# Designing a minibinder for an Inovirus Gp2 family protein

Charged side chains are comfortable in water, so a binder that covers them must compensate for the water it displaces. That is the problem at this site on the target, an Inovirus Gp2 family protein from Alcaligenaceae, where arginines lie among acidic and hydrophobic residues.

Target sequence: MLDSTHEPINPESSDPSRDIRAVRADQARCRRNGRAAQAFVDEMFDRRSRCLVLFLTVNYQKKHREDITLPTIQRHRDLFFRQIERASSGVLSEIDACLWRLEEGEDTGGLHLHLLIFYSGRYRGDVRIARSIGDHWVERTTRGWGDYYNSNANRSHYESRWGDGLGQVNRHDEQKREALTQFMTEYMSKATQVPSTRTNPHDRLFGIRRFF

Starting binder, a helical design of 70 residues: SDEDELYDRFFAQWEKIMERFSQAKKAAGPNAAQSPEVQELARQLDALFDEFDREYDRRFGRDSDDRRRR

Structure prediction before any mutation:
Amino acid sequence: MLDSTHEPINPESSDPSRDIRAVRADQARCRRNGRAAQAFVDEMFDRRSRCLVLFLTVNYQKKHREDITLPTIQRHRDLFFRQIERASSGVLSEIDACLWRLEEGEDTGGLHLHLLIFYSGRYRGDVRIARSIGDHWVERTTRGWGDYYNSNANRSHYESRWGDGLGQVNRHDEQKREALTQFMTEYMSKATQVPSTRTNPHDRLFGIRRFF
Amino acid sequence: SDEDELYDRFFAQWEKIMERFSQAKKAAGPNAAQSPEVQELARQLDALFDEFDREYDRRFGRDSDDRRRR
Repeated sequence: MLDSTHEPINPESSDPSRDIRAVRADQARCRRNGRAAQAFVDEMFDRRSRCLVLFLTVNYQKKHREDITLPTIQRHRDLFFRQIERASSGVLSEIDACLWRLEEGEDTGGLHLHLLIFYSGRYRGDVRIARSIGDHWVERTTRGWGDYYNSNANRSHYESRWGDGLGQVNRHDEQKREALTQFMTEYMSKATQVPSTRTNPHDRLFGIRRFF
Repeated sequence: SDEDELYDRFFAQWEKIMERFSQAKKAAGPNAAQSPEVQELARQLDALFDEFDREYDRRFGRDSDDRRRR
């Protein structure tokens, strides 16, 4: 049950503070992002009878990580999305949409970008396609500074936490769509692991990009 | 292509500034975020991206957003 996470939702007291308002604002943002993500999944499967779902985490080579700042990954993200928008052929040209989340964490080596990619459903080779997209981040977006983790190539690890929602997902596959929706509402839309160097509260850490 | 040449020039400049940025952070040690040299190089990186974005839009403009999947 999503509401059973036991996080304080709205601790009330007779003495409100800035901390309480900040917590409420963050929770409201997470709920809005979750609703947007759910509406987006519904939109995608209203438009497509099938999507190929890819989950990549992109970041940087270990030797570079301590030099990567929040503006750097934000600009590389924007470059990557521009490269998708401009692609007229090849692997990037078949990306329909993407949800993204920017985080900082020790397990993934500092600043990283989670990418939930909705790829053309006429393809089935999700592991190889995700690898090709990750290779583009390394070779063309970050010119060798980047790195990535391909969840489609490590599906058992992903599925043990989030269920079966990667790879080929058909419109009427209610189980896969529910797993995917839960992943988006429980993970991609939550405000955890906020970058430690964030100085502008208006910097976006979550978004949805449509390329159709 | 013209886009690839623009990217190549941008990344060559970016990498040079990043190398200086890395060296300045190491020289400043634990207080690197407060170092005037580190802060200036960070501003130069931002300015380089802004210049790239402006030049890209000038050369390829909003037509690039409409040319997907020819």

All structures and effects described here are computed predictions, not measurements. Each trial mutates the current lead, meaning the best binder so far. Binder residues mentioned below are numbered 64 or lower, and target residues 66 or higher.

## Around the target's Arg75, Arg82 and Arg86

The first trial is Phe10Asn/Phe49Leu. Phe10 has no lasting contact with the target, while Phe49, on the binder's second helix, rests against Arg75. With these mutations, affinity will probably fall steeply. The variant cannot be placed reliably on the target. Leucine may be a poor substitute for a flat ring, but either mutation could be responsible.

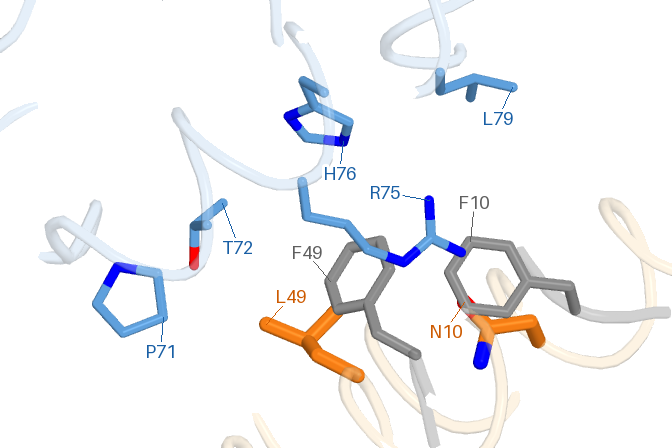
Phe10Asn/Phe49Leu, with old side chains in gray, new ones in orange and target residues, including Arg75 and Leu79, in blue. The close-ups each come from a single predicted structure, whose polar contacts are dashed; the description keeps to bonds found in a majority of the models.

Asp50Asn/Phe52Ile alters a salt bridge to the target's Arg75 and a hydrophobic contact with Leu79. The variant's predicted affinity comes out behind the current lead's. The binder shifts, Asn50 keeps a hydrogen bond to Arg75, and Ile52 finds no steady partner. Lost charge and lost packing may both contribute.

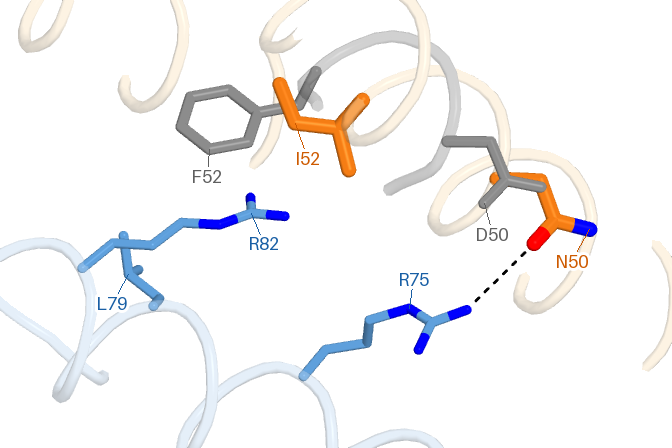
Asp50Asn/Phe52Ile beside the target's Arg75, Leu79 and Arg82.

Glu3Tyr/Phe10Asp replaces a first-helix glutamate paired with the target's Arg86, along with the unengaged Phe10. The modelled hold on the target is looser. Tyr3 lies against Arg86, and the binder moves, gaining contacts through Tyr7 and Phe49 but breaking the salt bridges from Asp4 to Arg140 and Asp50 to Arg75. The gains apparently do not repay the lost charge pairs.

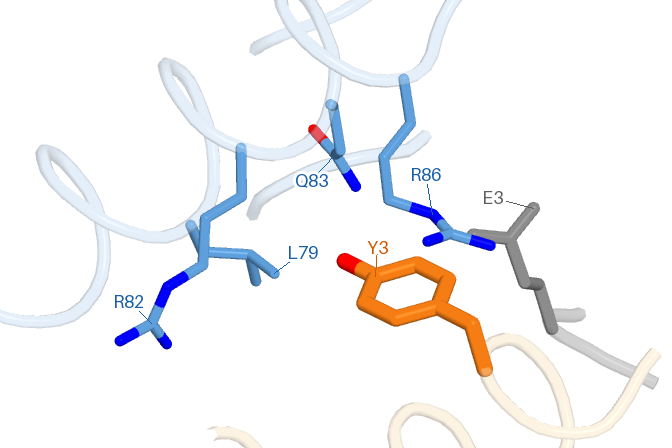
Glu3Tyr near the target's Arg82, Gln83 and Arg86.

Phe49Lys changes only the ring that rests on the target's Arg75. The expected outcome for binding is a large decline. No dependable bound arrangement emerges, plausibly because lysine removes the flat surface and brings a positive charge toward arginine.

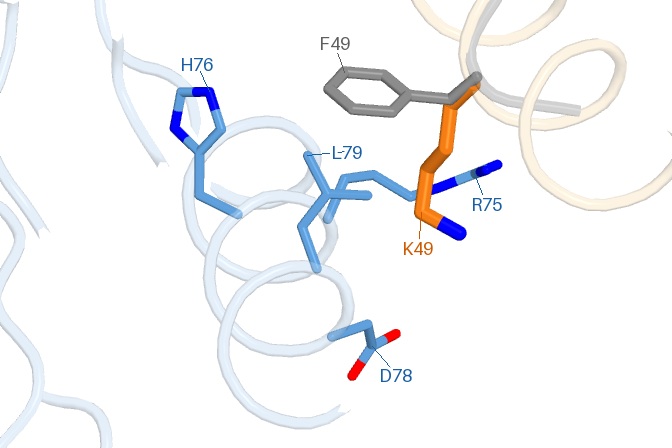
Phe49Lys overlaid on the earlier pose, with the target's Arg75, His76, Asp78 and Leu79.

Asp57Trp enlarges a second-helix residue that only grazes the target's Arg82. Upon this mutation, the complex is predicted to form less readily. Trp57 makes no consistent contact, so the binder may have surrendered a long-range attraction for nothing.

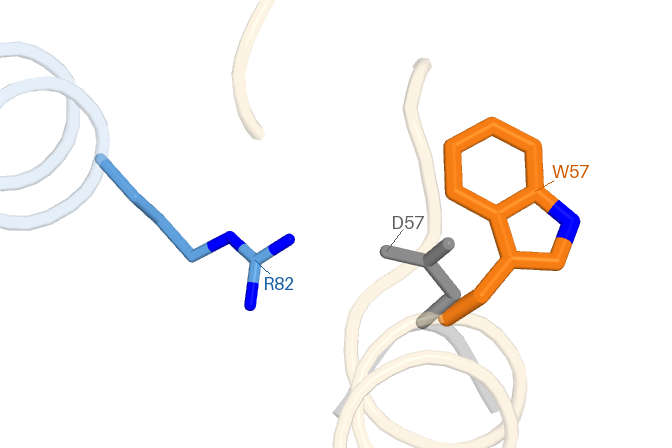
Asp57Trp with the target's Arg82.

## From the target's Arg75 to its Arg143 and Trp145 loop

In Phe11Tyr/Asp46Trp, the original Phe11 sits against the target's Thr142 and Arg143, while Asp46 just brushes Pro71 and Arg75. With this pair, affinity will probably decrease. In a shifted complex, Tyr11 stays against Arg143 and hydrogen bonds to His76 and the Thr141 backbone, while Trp46 covers Pro71 and Arg75. These added contacts do not explain the decline.

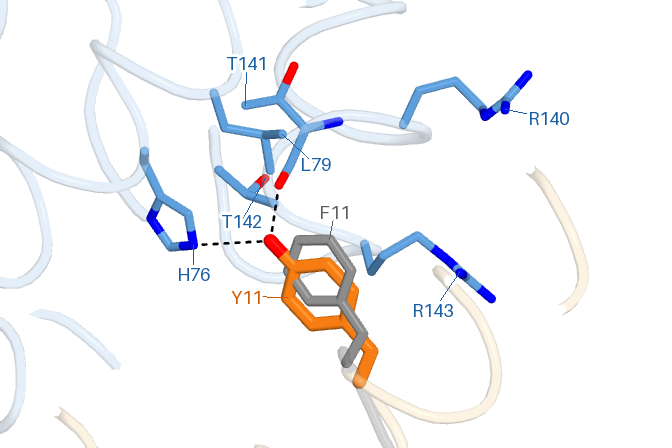
Phe11Tyr among the target's His76, Thr141, Thr142 and Arg143.

Tyr7Glu/Phe11Val shrinks the same Phe11 and replaces a tyrosine in marginal contact with the target's Gln83, Arg140 and Arg143. Set against the current lead, computed affinity comes out far behind. The binder's placement becomes uncertain. Valine may be too short to fill the ring's space, although this trial cannot separate the mutations.

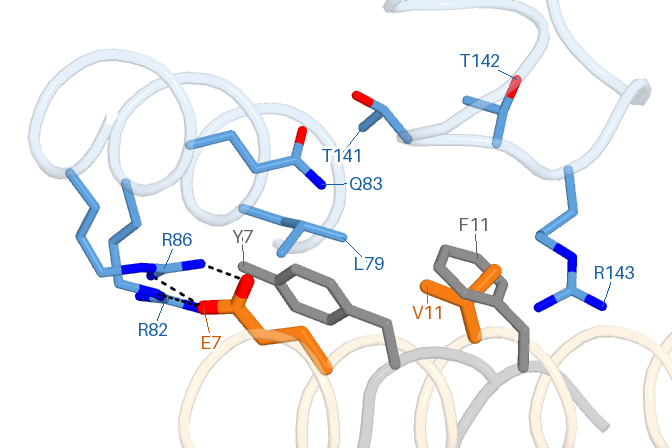
Tyr7Glu/Phe11Val with the target's Gln83, Thr142 and Arg143.

The next change is Met18Phe, at a methionine nestled against the target's Asp67 and Trp145. The predicted effect is a much looser hold. No convincing complex results, perhaps because a rigid ring cannot follow a contour that flexible methionine can.

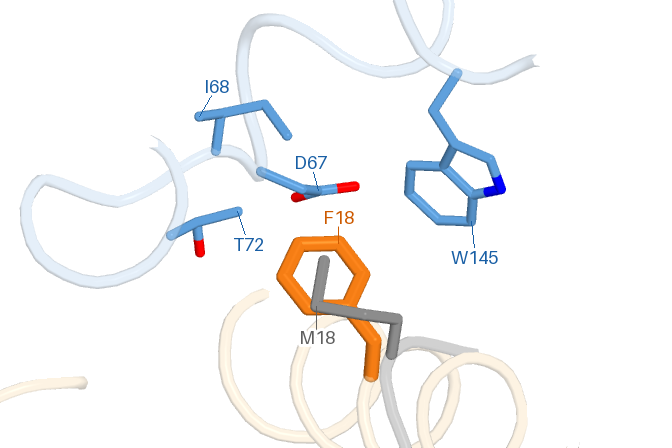
Met18Phe near the target's Asp67, Ile68, Thr72 and Trp145.

Phe49Arg returns to the ring on the target's Arg75. The computed outcome is a sharp decline in binding. As with lysine, the binder has no well-defined position, which suggests that a long, positive side chain cannot stand in for this ring.

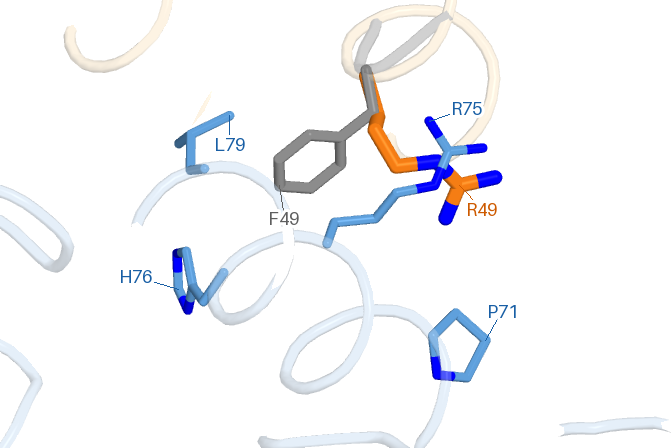
Phe49Arg overlaid on the earlier pose, with the target's Pro71, Arg75, His76 and Leu79.

Phe11Thr/Trp14Lys removes two aromatics from the first helix: Phe11, against the target's Thr142 and Arg143, and Trp14, against His76 and Trp145. The complex is expected to form far less readily. Its geometry is unresolved, and the likely cause is the combined loss of a broad hydrophobic patch.

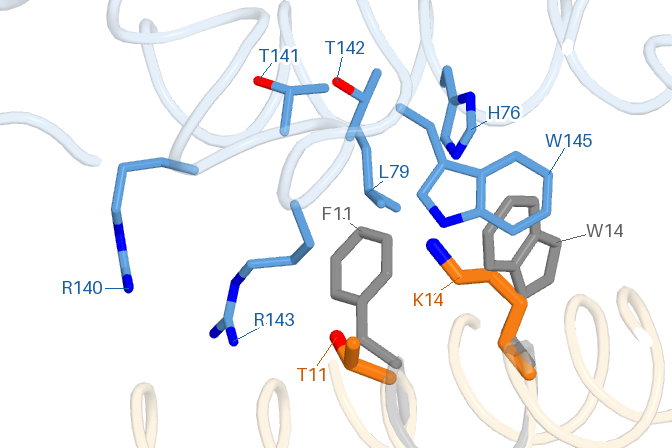
Phe11Thr/Trp14Lys overlaid on the earlier pose, with the target's His76, Thr142, Arg143 and Trp145.

Trp14Ile alters only the contact with the target's His76 and Trp145, and keeps it hydrophobic. In this case, affinity will probably drop greatly. Again there is no trustworthy placement. Hydrophobicity alone seems insufficient, and the breadth of the indole ring may be needed to reach both partners.

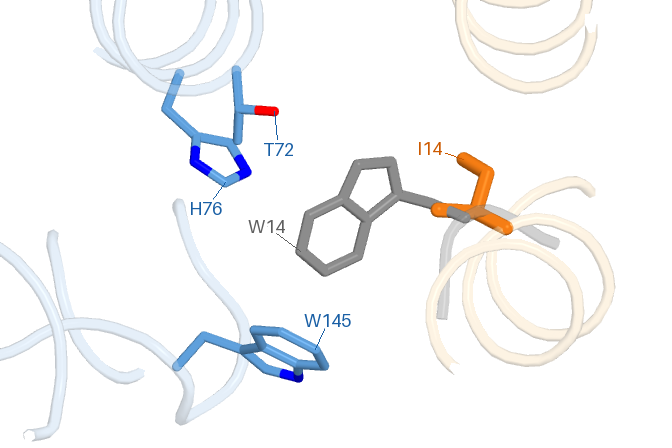
Trp14Ile overlaid on the earlier pose, with the target's Thr72, His76 and Trp145.

## Polar contacts around the target's Arg86, Asp67 and Arg140

Glu3Arg reverses the charge that pairs with the target's Arg86. Predicted affinity comes out far behind that of the current lead. The binder shifts, and Arg3 sits close to Arg86, so repulsion has probably replaced attraction.

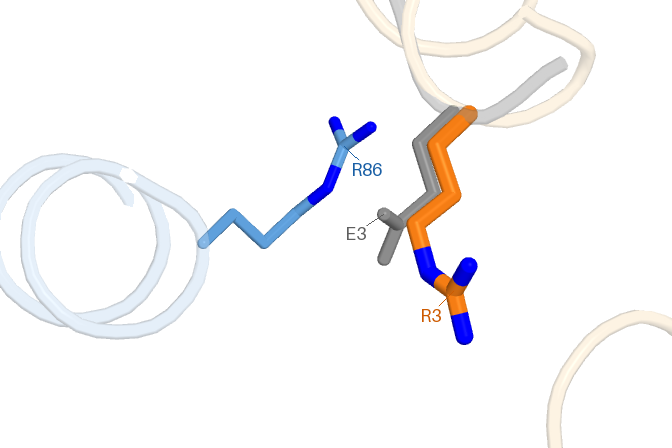
Glu3Arg beside the target's Arg86, with the old binder overlaid on the new pose.

Ser22Asn lengthens a side chain that hydrogen bonds to the target's Asp67. The modelled hold is neither appreciably tighter nor looser. Although the binder sits differently, Asn22 keeps that bond, suggesting that either donor serves. Ser22 is retained.

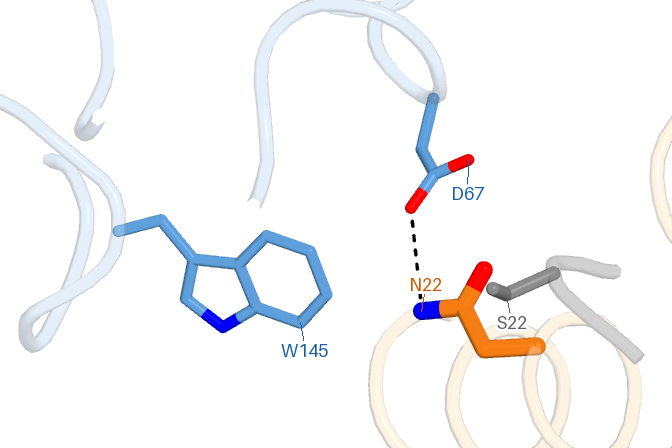
Ser22Asn with the target's Asp67 and Trp145.

Tyr56Gln replaces a tyrosine that lies against the target's Arg82 and Arg86 and hydrogen bonds to the latter. The expected outcome is essentially no change in binding. Gln56 hydrogen bonds to Arg82, Asp57 gains a salt bridge to it, and Tyr7 bonds to the Thr141 backbone, perhaps offsetting the lost packing. The starting design remains the current lead.

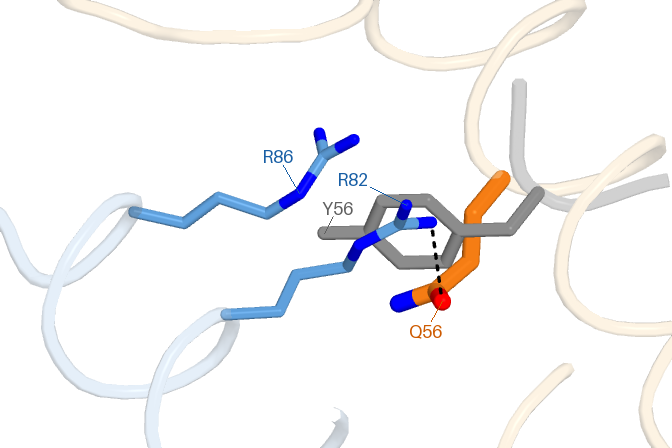
Tyr56Gln with the target's Arg82 and Arg86.

Tyr7Glu/Lys25Arg changes both ends of the first helix. Tyr7 only skims the target's Gln83, Arg140 and Arg143, while Lys25 pairs with Asp67 and hydrogen bonds to the Glu66 backbone. Upon these mutations, the complex is predicted to form more readily, and the variant becomes the current lead.

Glu7 forms salt bridges with both arginines and a hydrogen bond with Gln83. Arg25 keeps the lysine's interactions and also leans on Glu66, while Phe11 loses touch with Thr142. Better charge matching is a plausible reason, though neither mutation can take sole credit. In hindsight, valine is the likelier source of the trouble in Tyr7Glu/Phe11Val.

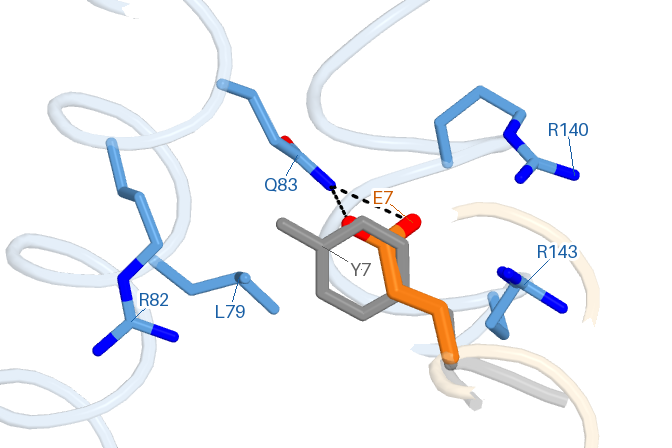
Tyr7Glu among the target's Gln83, Arg140 and Arg143.

## The binder's second helix along the target's Pro71 to Arg82

Asp53Phe, made on this new lead, removes salt bridges to the target's Arg75 and Arg82. With this mutation, affinity will probably increase greatly, and it is carried forward into the current lead.

Phe53 settles against Arg75, Asp78, Leu79 and Arg82, and the binder's Asp46 gains a backbone hydrogen bond to Arg75. Arginine offers a flat face and a hydrocarbon stalk as well as a charge, so the ring probably buries these surfaces together with Leu79. Removing an acid near the target's Asp78 may also help.

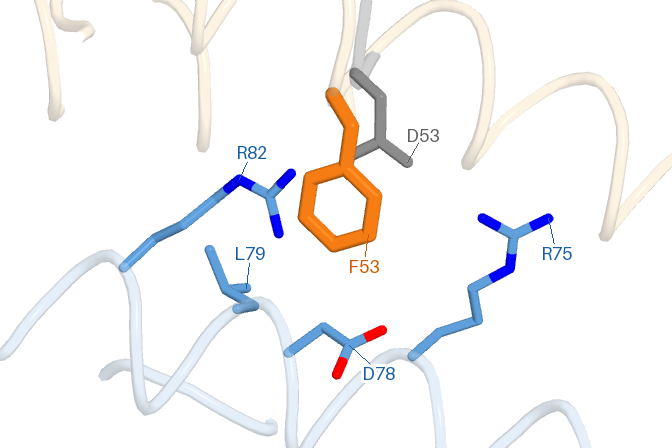
Asp53Phe with the target's Arg75, Asp78, Leu79 and Arg82.

In Asp46Leu/Ser64Gly, the original Asp46 holds the target's Arg75 through that backbone bond and a salt bridge, while Ser64, on the third helix, has no regular partner. Predicted affinity comes out about even with the current lead, which is kept. Leu46 rests on Pro71 and Arg75, and Phe49 reaches His76, but Met18 loses Asp67 and Phe21 loses Thr69. The gains and losses may cancel.

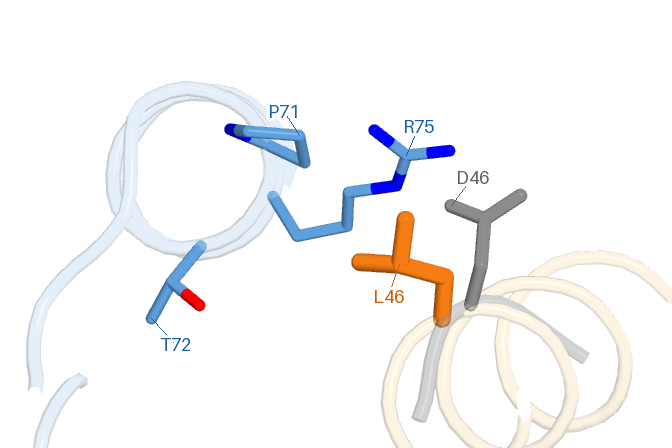
Asp46Leu near the target's Pro71, Thr72 and Arg75.

## The whole interface

The best design overall is Tyr7Glu/Lys25Arg/Asp53Phe. Its interface is modelled with confidence, and it is predicted to bind far better than the starting design.

Final sequence: SDEDELEDRFFAQWEKIMERFSQARKAAGPNAAQSPEVQELARQLDALFDEFFREYDRRFGRDSDDRRRR

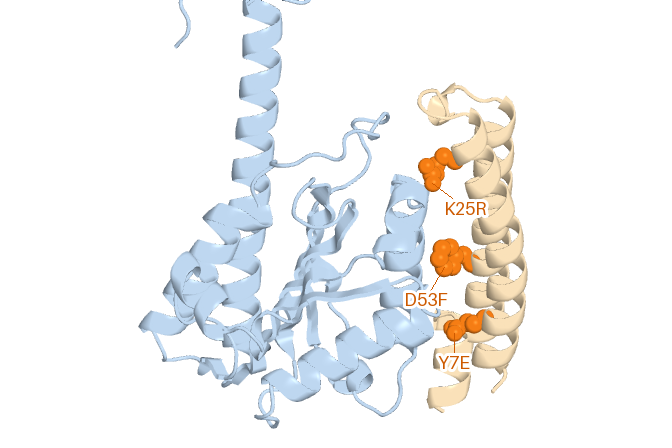
The final complex, with the target in pale blue, the binder in pale orange and the Tyr7Glu/Lys25Arg/Asp53Phe side chains as orange spheres.

The predictions favor a first helix that begins with acids: Glu3 facing the target's Arg86, and Asp4, Glu7 and Asp8 facing Arg140 and Arg143. Further along, they favor aromatic Phe11 and Trp14 and flexible Met18 against the surface around Arg143 and Trp145. A hydrogen bond donor at binder position 22 and a positive side chain at 25 suit the target's Asp67.

On the second helix, they favor phenylalanine at 49 and 53, against the target's Arg75 to Arg82 stretch, with Asp50 and Phe52 kept alongside. Positions 46 and 56 appear more tolerant. The changes to avoid are positive charge at 3 or 49, smaller side chains at 11 or 14, and bulky rings at 18 or 57. In these models, the target's arginines suit both acids and rings, with a ring preferred at position 53, where it can also cover Leu79.